Q: The target is a bacterial HPt domain-containing protein, with this sequence: MTIGKNGLFIPGPLVLSKLRDHFRQTYMLNETQIETMLASSSQSLEHALSSAGEILKEPEDNERLVAFFHGLKGLLLNMGETEWATYIKAIENKLAAGGRIDYATVIGIIEGGLGEILSYNGGDGAKSGFSQNVSPEKSR

The starting design is an 89-residue minibinder: MKEEKFEELEKRLKELFEEIEKYIESPESYYVFDLIILSLLLVSQALKNGKKFKELDKIKEKVKEFEERLKNSSKESKTLIEIIKKLKE

The two are predicted to dock like this:
């Protein structure tokens, strides 16, 4: 258990086997359905975290900040990561109280804690959750 | 499926559906797609076991409304399309 500079508890890392158990036990999914949810959760988290770079460029855009943190919290609750959702809620509360947030540090903490699900699609730990892939729409 | 497990499944579906209803009009909410996928998987399980939910028709209608959005998503659309097909039957 680690407490950051702003006094917020940093939850323990997500463990993929426990996430599988969450989907199996809470939602009674079979193994194929569990893999569907793992793939979807990984992809959704990657999309949400990859948008963080754009959000950090416009920290005054409250609507994007609210949507970003709300969506991230919802993803974490859906995965049974209540402590990570509580961490995000605490960030939202600090924003509502007029506090300043080091968003790059917050995103890095979240990426570090969610590494196992973020690397699920590639089976590789090299992905950071940021993607700069050019659209496959046109390549020549 | 045991009676008590089915009651828990129905409770989870109701909670998911209420969350989807609350945020389905938010175009930038990433988690709505995951909520819908999870809800579709749970409905599929319930139908295969011959179980009824009080709000099953409402759930089917919301799935239809979201179908176009799901098909245009860059996510694993093949899996979603298969689930949607089973729910329409």
């Amino acid at each position: 258990m680690t407490i950051g500079k702003n006094g917020l508890f940093i939850p323990g890392p997500l463990v993929l086997s426990k996430l599988r158990d969450h989907f199996r036990q809470t939602y009674m999914l079979n193994e194929t359905q569990i893999e569907t949810m793992l793939a979807s959760s990984s992809q959704s988290l990657e999309h949400a975290l990859s948008s963080a770079g754009e959000i950090l460029k416009e920290p005054e855009d409250n609507e994007r900040l609210v949507a970003f943190f709300h969506g991230l919290k919802g993803l974490l609750l859906n995965m049974g990561e209540t402590e990570w959702a509580t961490y995000i809620k605490a960030i939202e509360n600090k924003l509502a109280a007029g506090g300043r947030i080091d968003y790059a540090t917050v995103i890095g903490i979240i990426e570090g804690g969610l590494g196992e699900i973020l690397s699920y699609n590639g089976g590789d730990g090299a992905k950071s959750g940021f993607s700069q892939n050019v659209s496959p729409e046109k390549s020549r | 499926m045991k009676e008590e497990k089915f009651e828990e499944l129905e409770k989870r579906l109701k909670e998911l559906f209420e969350e989807i209803e609350k945020y389905i009009e938010s175009p930038e909410s990433y988690y709505v797609f995951d909520l819908i996928i999870l809800s579709l998987l749970l409905v599929s399980q319930a139908l295969k076991n011959g179980k009824k939910f009080k709000e099953l028709d409402k759930i089917k209608e919301k799935v239809k409304e979201f179908e176009e959005r799901l098909k245009n998503s860059s996510k694993e659309s093949k899996t979603l399309i298969e689930i949607i097909k089973k729910l329409k039957e």

How does it sit on the target?

A: Structures and outcomes here are all computed rather than measured, with each effect coming from a comparison of predicted interfaces. Binder helix 2 supplies most of the contact. Its I37, L38, L41 and L42 cover a largely hydrophobic patch around target Y27, L29 and M37. Binder D34 hydrogen-bonds to target S40 and S44, and binder Q45 to target Q33 and the M28 backbone. Helix 1 rests against target Y27, M28 and H70. Mutations are always made on the incumbent, the best binder so far.

Q: What happens with K5E, Y23L, D34E and L35M?

A: Together they give a large predicted loss. In the incumbent, K5 touches target M28, Y23 hydrogen-bonds to target H70, D34 engages the target serines and L35 meets target N78. The new design has no reliable placement, so the damage cannot be traced to one mutation.

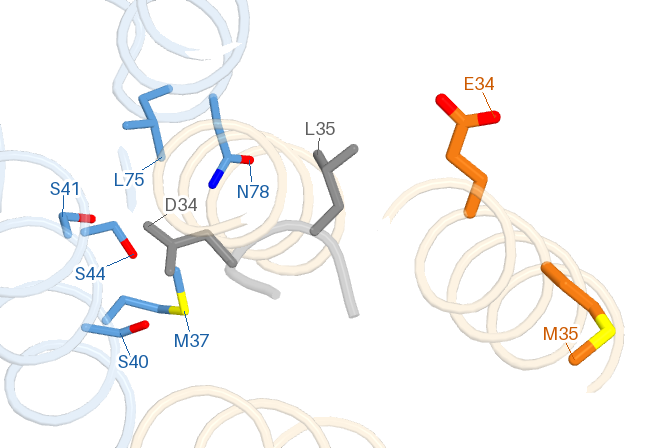
D34E and L35M are overlaid on the earlier pose near target S40, S44 and N78, with old side chains gray, new ones orange and target residues blue. Dashes in these pictures mark polar contacts in a single prediction; the discussion ignores those that don't recur across predictions.

Q: And D34E alone?

A: It is computed to be favorable, and this design becomes the incumbent. E34 keeps the hydrogen bonds to target S40 and S44 and also bonds to the side chain and backbone of target S41. Glutamate's extra methylene probably extends the carboxylate's reach across this polar patch, although binder L35 loses target N78.

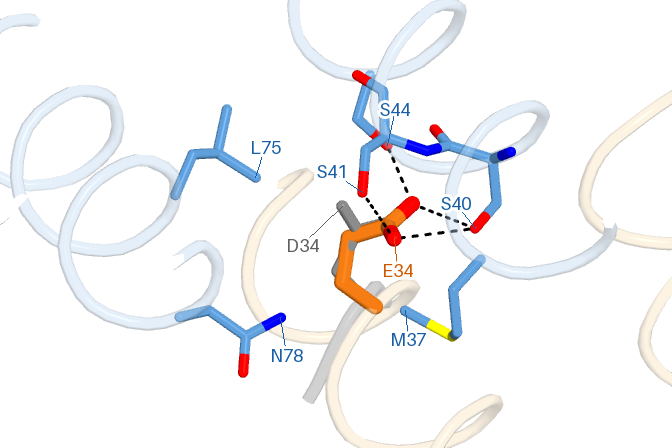
D34E is shown with target S40, S41 and S44.

Q: What about Y23W, Y31Q, E34Q and L42F?

A: The modelled interface deteriorates sharply. E34Q removes the charge facing the target serines, Y31Q takes a ring off target G74, and the others add bulk beside target H70 and Y27. Any of these could matter, but no dependable pose emerges to separate them.

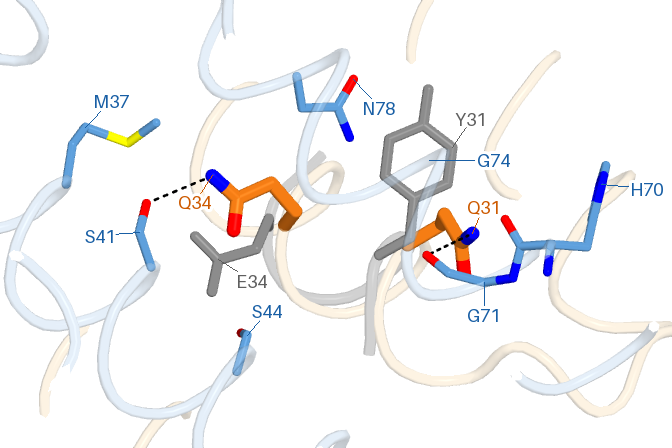
E34Q and Y31Q appear near target S41, S44 and G74.

Q: How do E8R and L42E fare?

A: They are predicted to destabilize the complex greatly. E8R reverses a helix 1 charge beside target M28, while L42E puts a carboxylate where leucine lay against target Y27. Burying that charge could be costly, though the binder's position is too uncertain to tell.

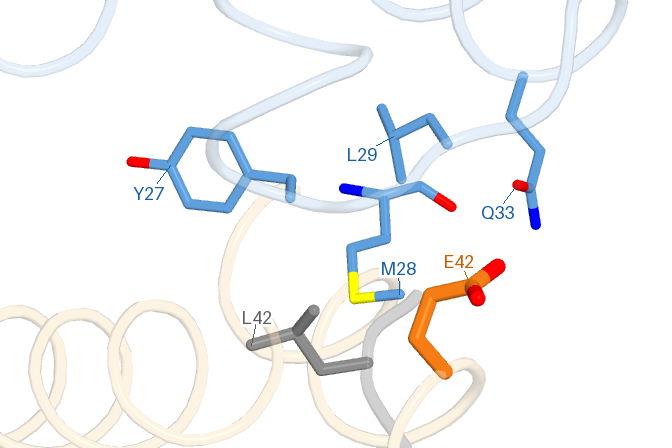
L42E is drawn beside target Y27 and L29.

Q: What does Y31H do by itself?

A: It brings a large predicted loss. The smaller ring keeps tyrosine's contact with target G74 and adds L75. Elsewhere, binder K5 and L9 lose target M28, and binder R12 loses target Y27. The local contacts do not explain the result; the cost may lie in how helix 1 sits in this particular design.

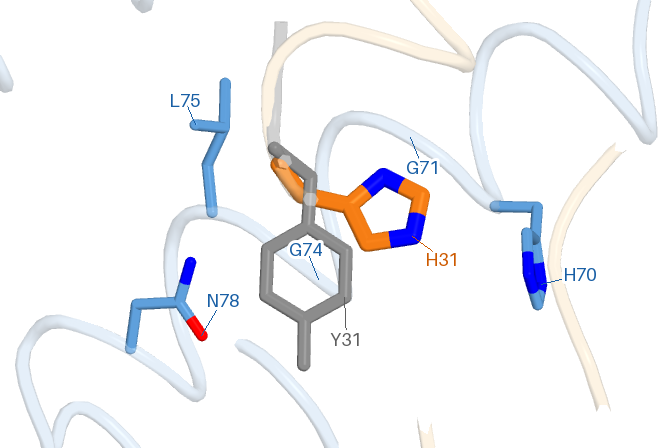
Y31H is shown against target G74 and L75.

Q: And Y23T, Y30H, I37H and Q45M?

A: This set is computed to be highly unfavorable. The binder adopts a different pose, in which position 23 loses target H70, position 30 loses target S44 and H47, and position 37 loses target M37. M45 lies against target L29, Q33, T36 and M37, but lacks glutamine's hydrogen bond to the target M28 backbone. Its new packing apparently cannot offset the combined losses.

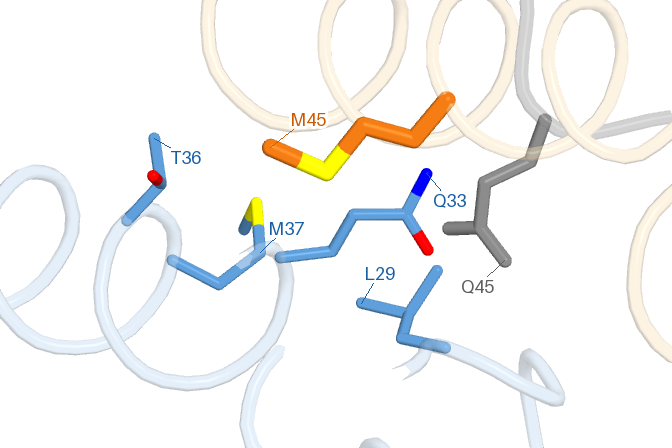
Q45M appears with target L29, Q33, T36 and M37, the old binder overlaid on the new pose.

Q: What follows from Y30T with I37N?

A: A large loss is predicted, with no trustworthy pose. Small polar side chains replace the ring against target S44 and H47 and the isoleucine against target M37. Asparagine is plausibly a poor partner for that greasy methionine, but its effect is not isolated.

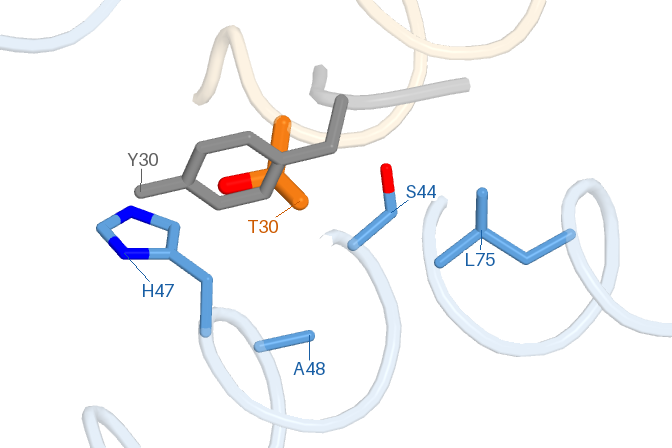
Y30T is drawn near target S44 and H47.

Q: How about E28T, E34V, L38W and Q45K?

A: They are predicted to be strongly destabilizing, and the binder cannot be placed with confidence. Its loop residue E28 only grazes target S51 and I55 in the incumbent. The other changes look more disruptive: valine cannot hydrogen-bond to the target serines, tryptophan may crowd target Y27 and M37, and lysine brings a charge toward the target M28 backbone.

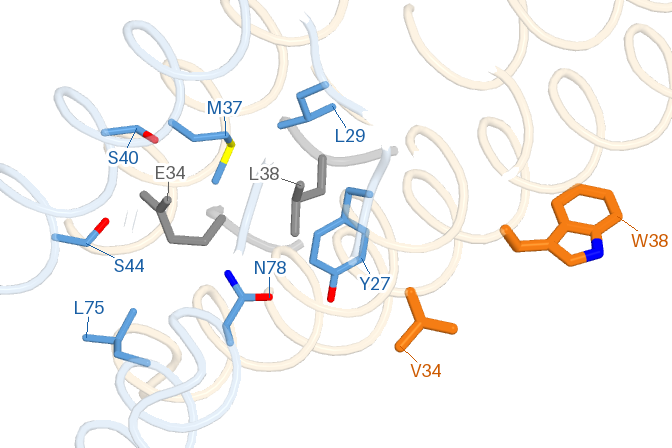
E34V and L38W are overlaid on the earlier pose near target Y27, M37, S40 and S44.

Q: What if Y31H comes with T79L?

A: The modelled interface deteriorates badly. In the incumbent, Y31 rests on target G74, while T79 in helix 4 just brushes target Q43. No convincing pose shows the new contacts, but Y31H alone already hurts this incumbent, and T79L does not rescue it.

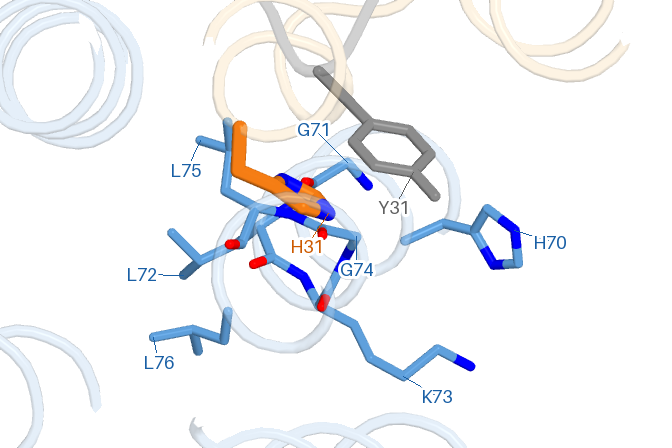
Y31H is overlaid on the earlier pose beside target G71, G74 and L75.

Q: And S26T with Y30D?

A: That pair gives a predicted gain, and both mutations join E34 in the incumbent. Loop position 26 has no lasting target contact before or after. D30 keeps tyrosine's contacts with target S44 and H47, adds L75 and hydrogen-bonds to H47, while binder Y23 loses its packing against target H70. A carboxylate suits a histidine partner, making D30 the likelier contributor, though it is not tested alone.

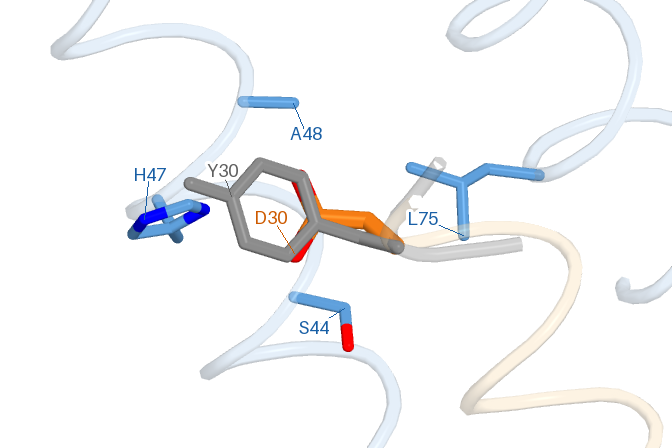
Y30D is shown with target S44, H47 and L75.

Q: What does L42M do?

A: It is computed to be unfavorable. Methionine touches target Y27 as leucine does, and binder L41 even gains target T36, so the contacts offer no explanation. Ordering a more flexible side chain may carry a cost.

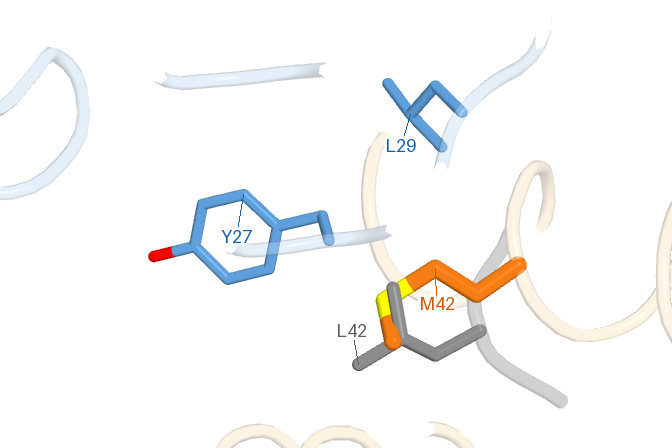
L42M appears beside target Y27 and L29.

Q: How does Y31H fare with E34D?

A: The result is a large predicted loss. H31 stays on target G74 and hydrogen-bonds to target N78. The shorter D34 still bonds to target S40 and S44 but loses target L75 and the S41 backbone. As the pose shifts, binder Y23 and L35 regain packing against target H70 and N78, while binder L41 leaves target L29. The exchange is apparently a poor one.

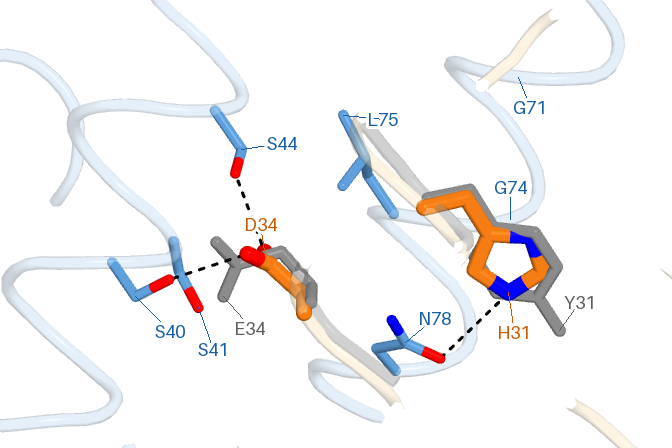
E34D and Y31H are drawn with target S40, S44, G74 and N78.

Q: What about K5E, Y31H, E34D and L38I?

A: The modelled interface improves, and all four enter the incumbent. Position 5 only skims target M28 either way. H31 adds target L75 to its G74 contact, and its backbone hydrogen-bonds to target N78. D34 keeps the bonds to target S40 and S44, giving up S41 and L75 but meeting M37. I38 retains target Y27 and M37 while dropping L29. Binder L35 regains target N78, and binder L42 leaves target Y27.

Only K5E and L38I distinguish this from the previous design, so one or both reverse the outcome. Perhaps the beta-branched isoleucine seats helix 2 in a way that suits H31 and D34.

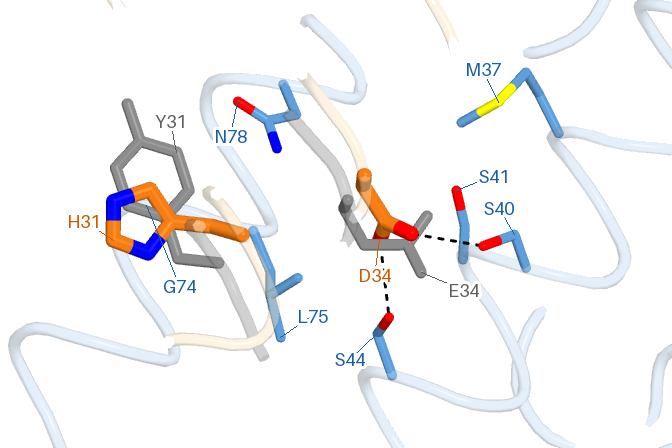
E34D and Y31H are shown among target M37, S40, S44, L75 and N78.

Q: And F33H with Q45R?

A: They are predicted to destabilize the complex severely. The pose shifts, and position 33, previously without a consistent contact, lightly touches target S40 and S44. R45 keeps the bond to the target M28 backbone but no longer hydrogen-bonds to target Q33. Glutamine's compact amide may fit there better, though either mutation could be responsible.

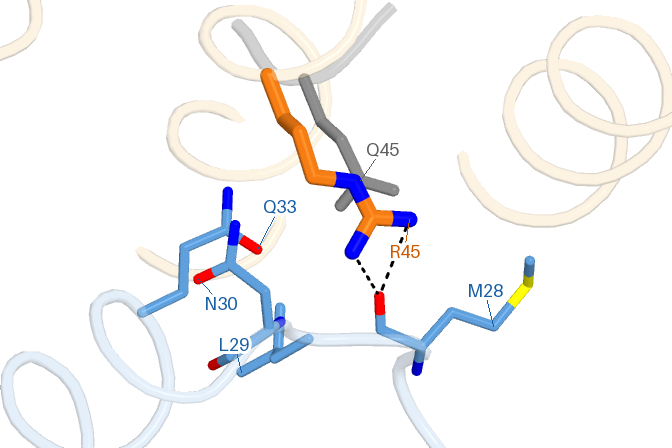
Q45R appears near target M28 and Q33.

Q: What happens with K75Q?

A: It is computed to be very unfavorable. From a binder loop, K75 hydrogen-bonds to target S44 and to the side chain and backbone of target S40. Glutamine keeps no stable contact, suggesting that lysine's length and charged tip matter here.

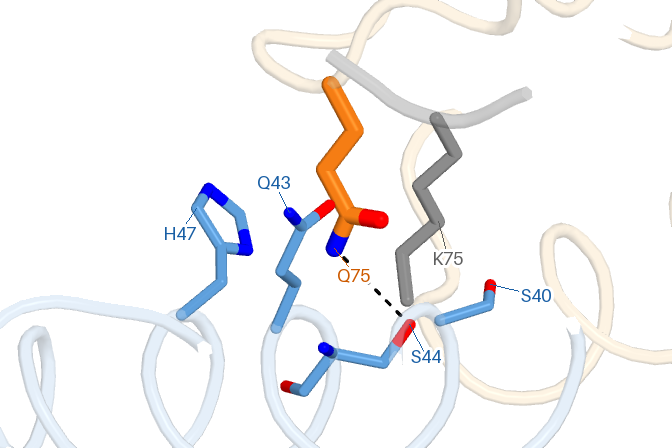
K75Q is drawn with target S40 and S44, the old binder overlaid on the new pose.

Q: And D34N, L35M, I37Y and K75S?

A: They produce a large predicted loss and a different pose. N34 bonds to target S44 but no longer S40, and M35 moves from target N78 to G71, G74 and L75. Y37 loses target M37, and S75 loses the target serines. Disturbing polar and hydrophobic anchors together probably lets the binder slip.

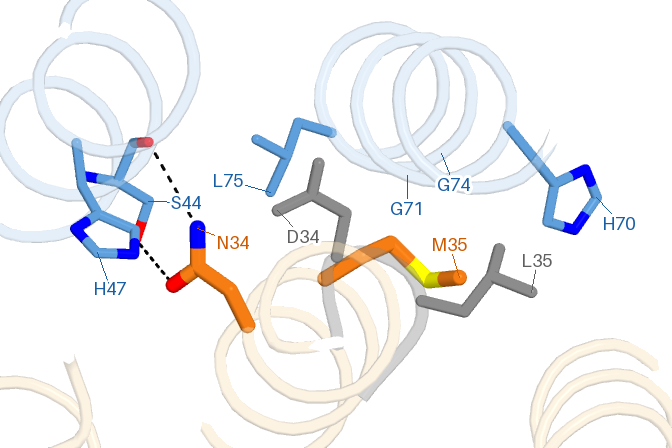
D34N and L35M appear with target S44, G74 and L75, the old binder overlaid on the new pose.

Q: Which design is best overall?

A: The one carrying K5E, S26T, Y30D, Y31H and L38I, with position 34 back at aspartate. It shows a large predicted gain over the start, and its interface is modelled with confidence. Its sequence is: MKEEEFEELEKRLKELFEEIEKYIETPESDHVFDLIIISLLLVSQALKNGKKFKELDKIKEKVKEFEERLKNSSKESKTLIEIIKKLKE

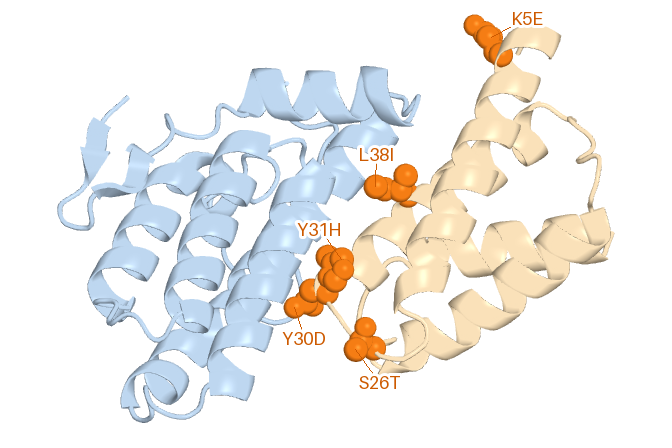
The final complex shows the target in pale blue, the binder in pale orange and side chains that differ from the start as orange spheres.

Q: What does this target want from a binder?

A: The predictions favor a helix with aliphatic side chains at binder positions 37, 38, 41 and 42, covering target Y27, L29 and M37, with helix 1 supporting it at target T26 to M28. Around that patch they favor specific polar partners: a carboxylate at 34 and lysine at 75 for target S40 and S44, aspartate at 30 for target H47, and glutamine at 45 for target Q33 and the M28 backbone.

They disfavor glutamine at 75 and methionine at 42. Designs that remove the acid at 34, or put polar or bulky aromatic residues on the hydrophobic face, also fare poorly, though those mutations always come with others. Histidine at 31 and the length of the acid at 34 depend on context: H31 with D34 is favored only alongside E5 and I38, so these positions are best judged together.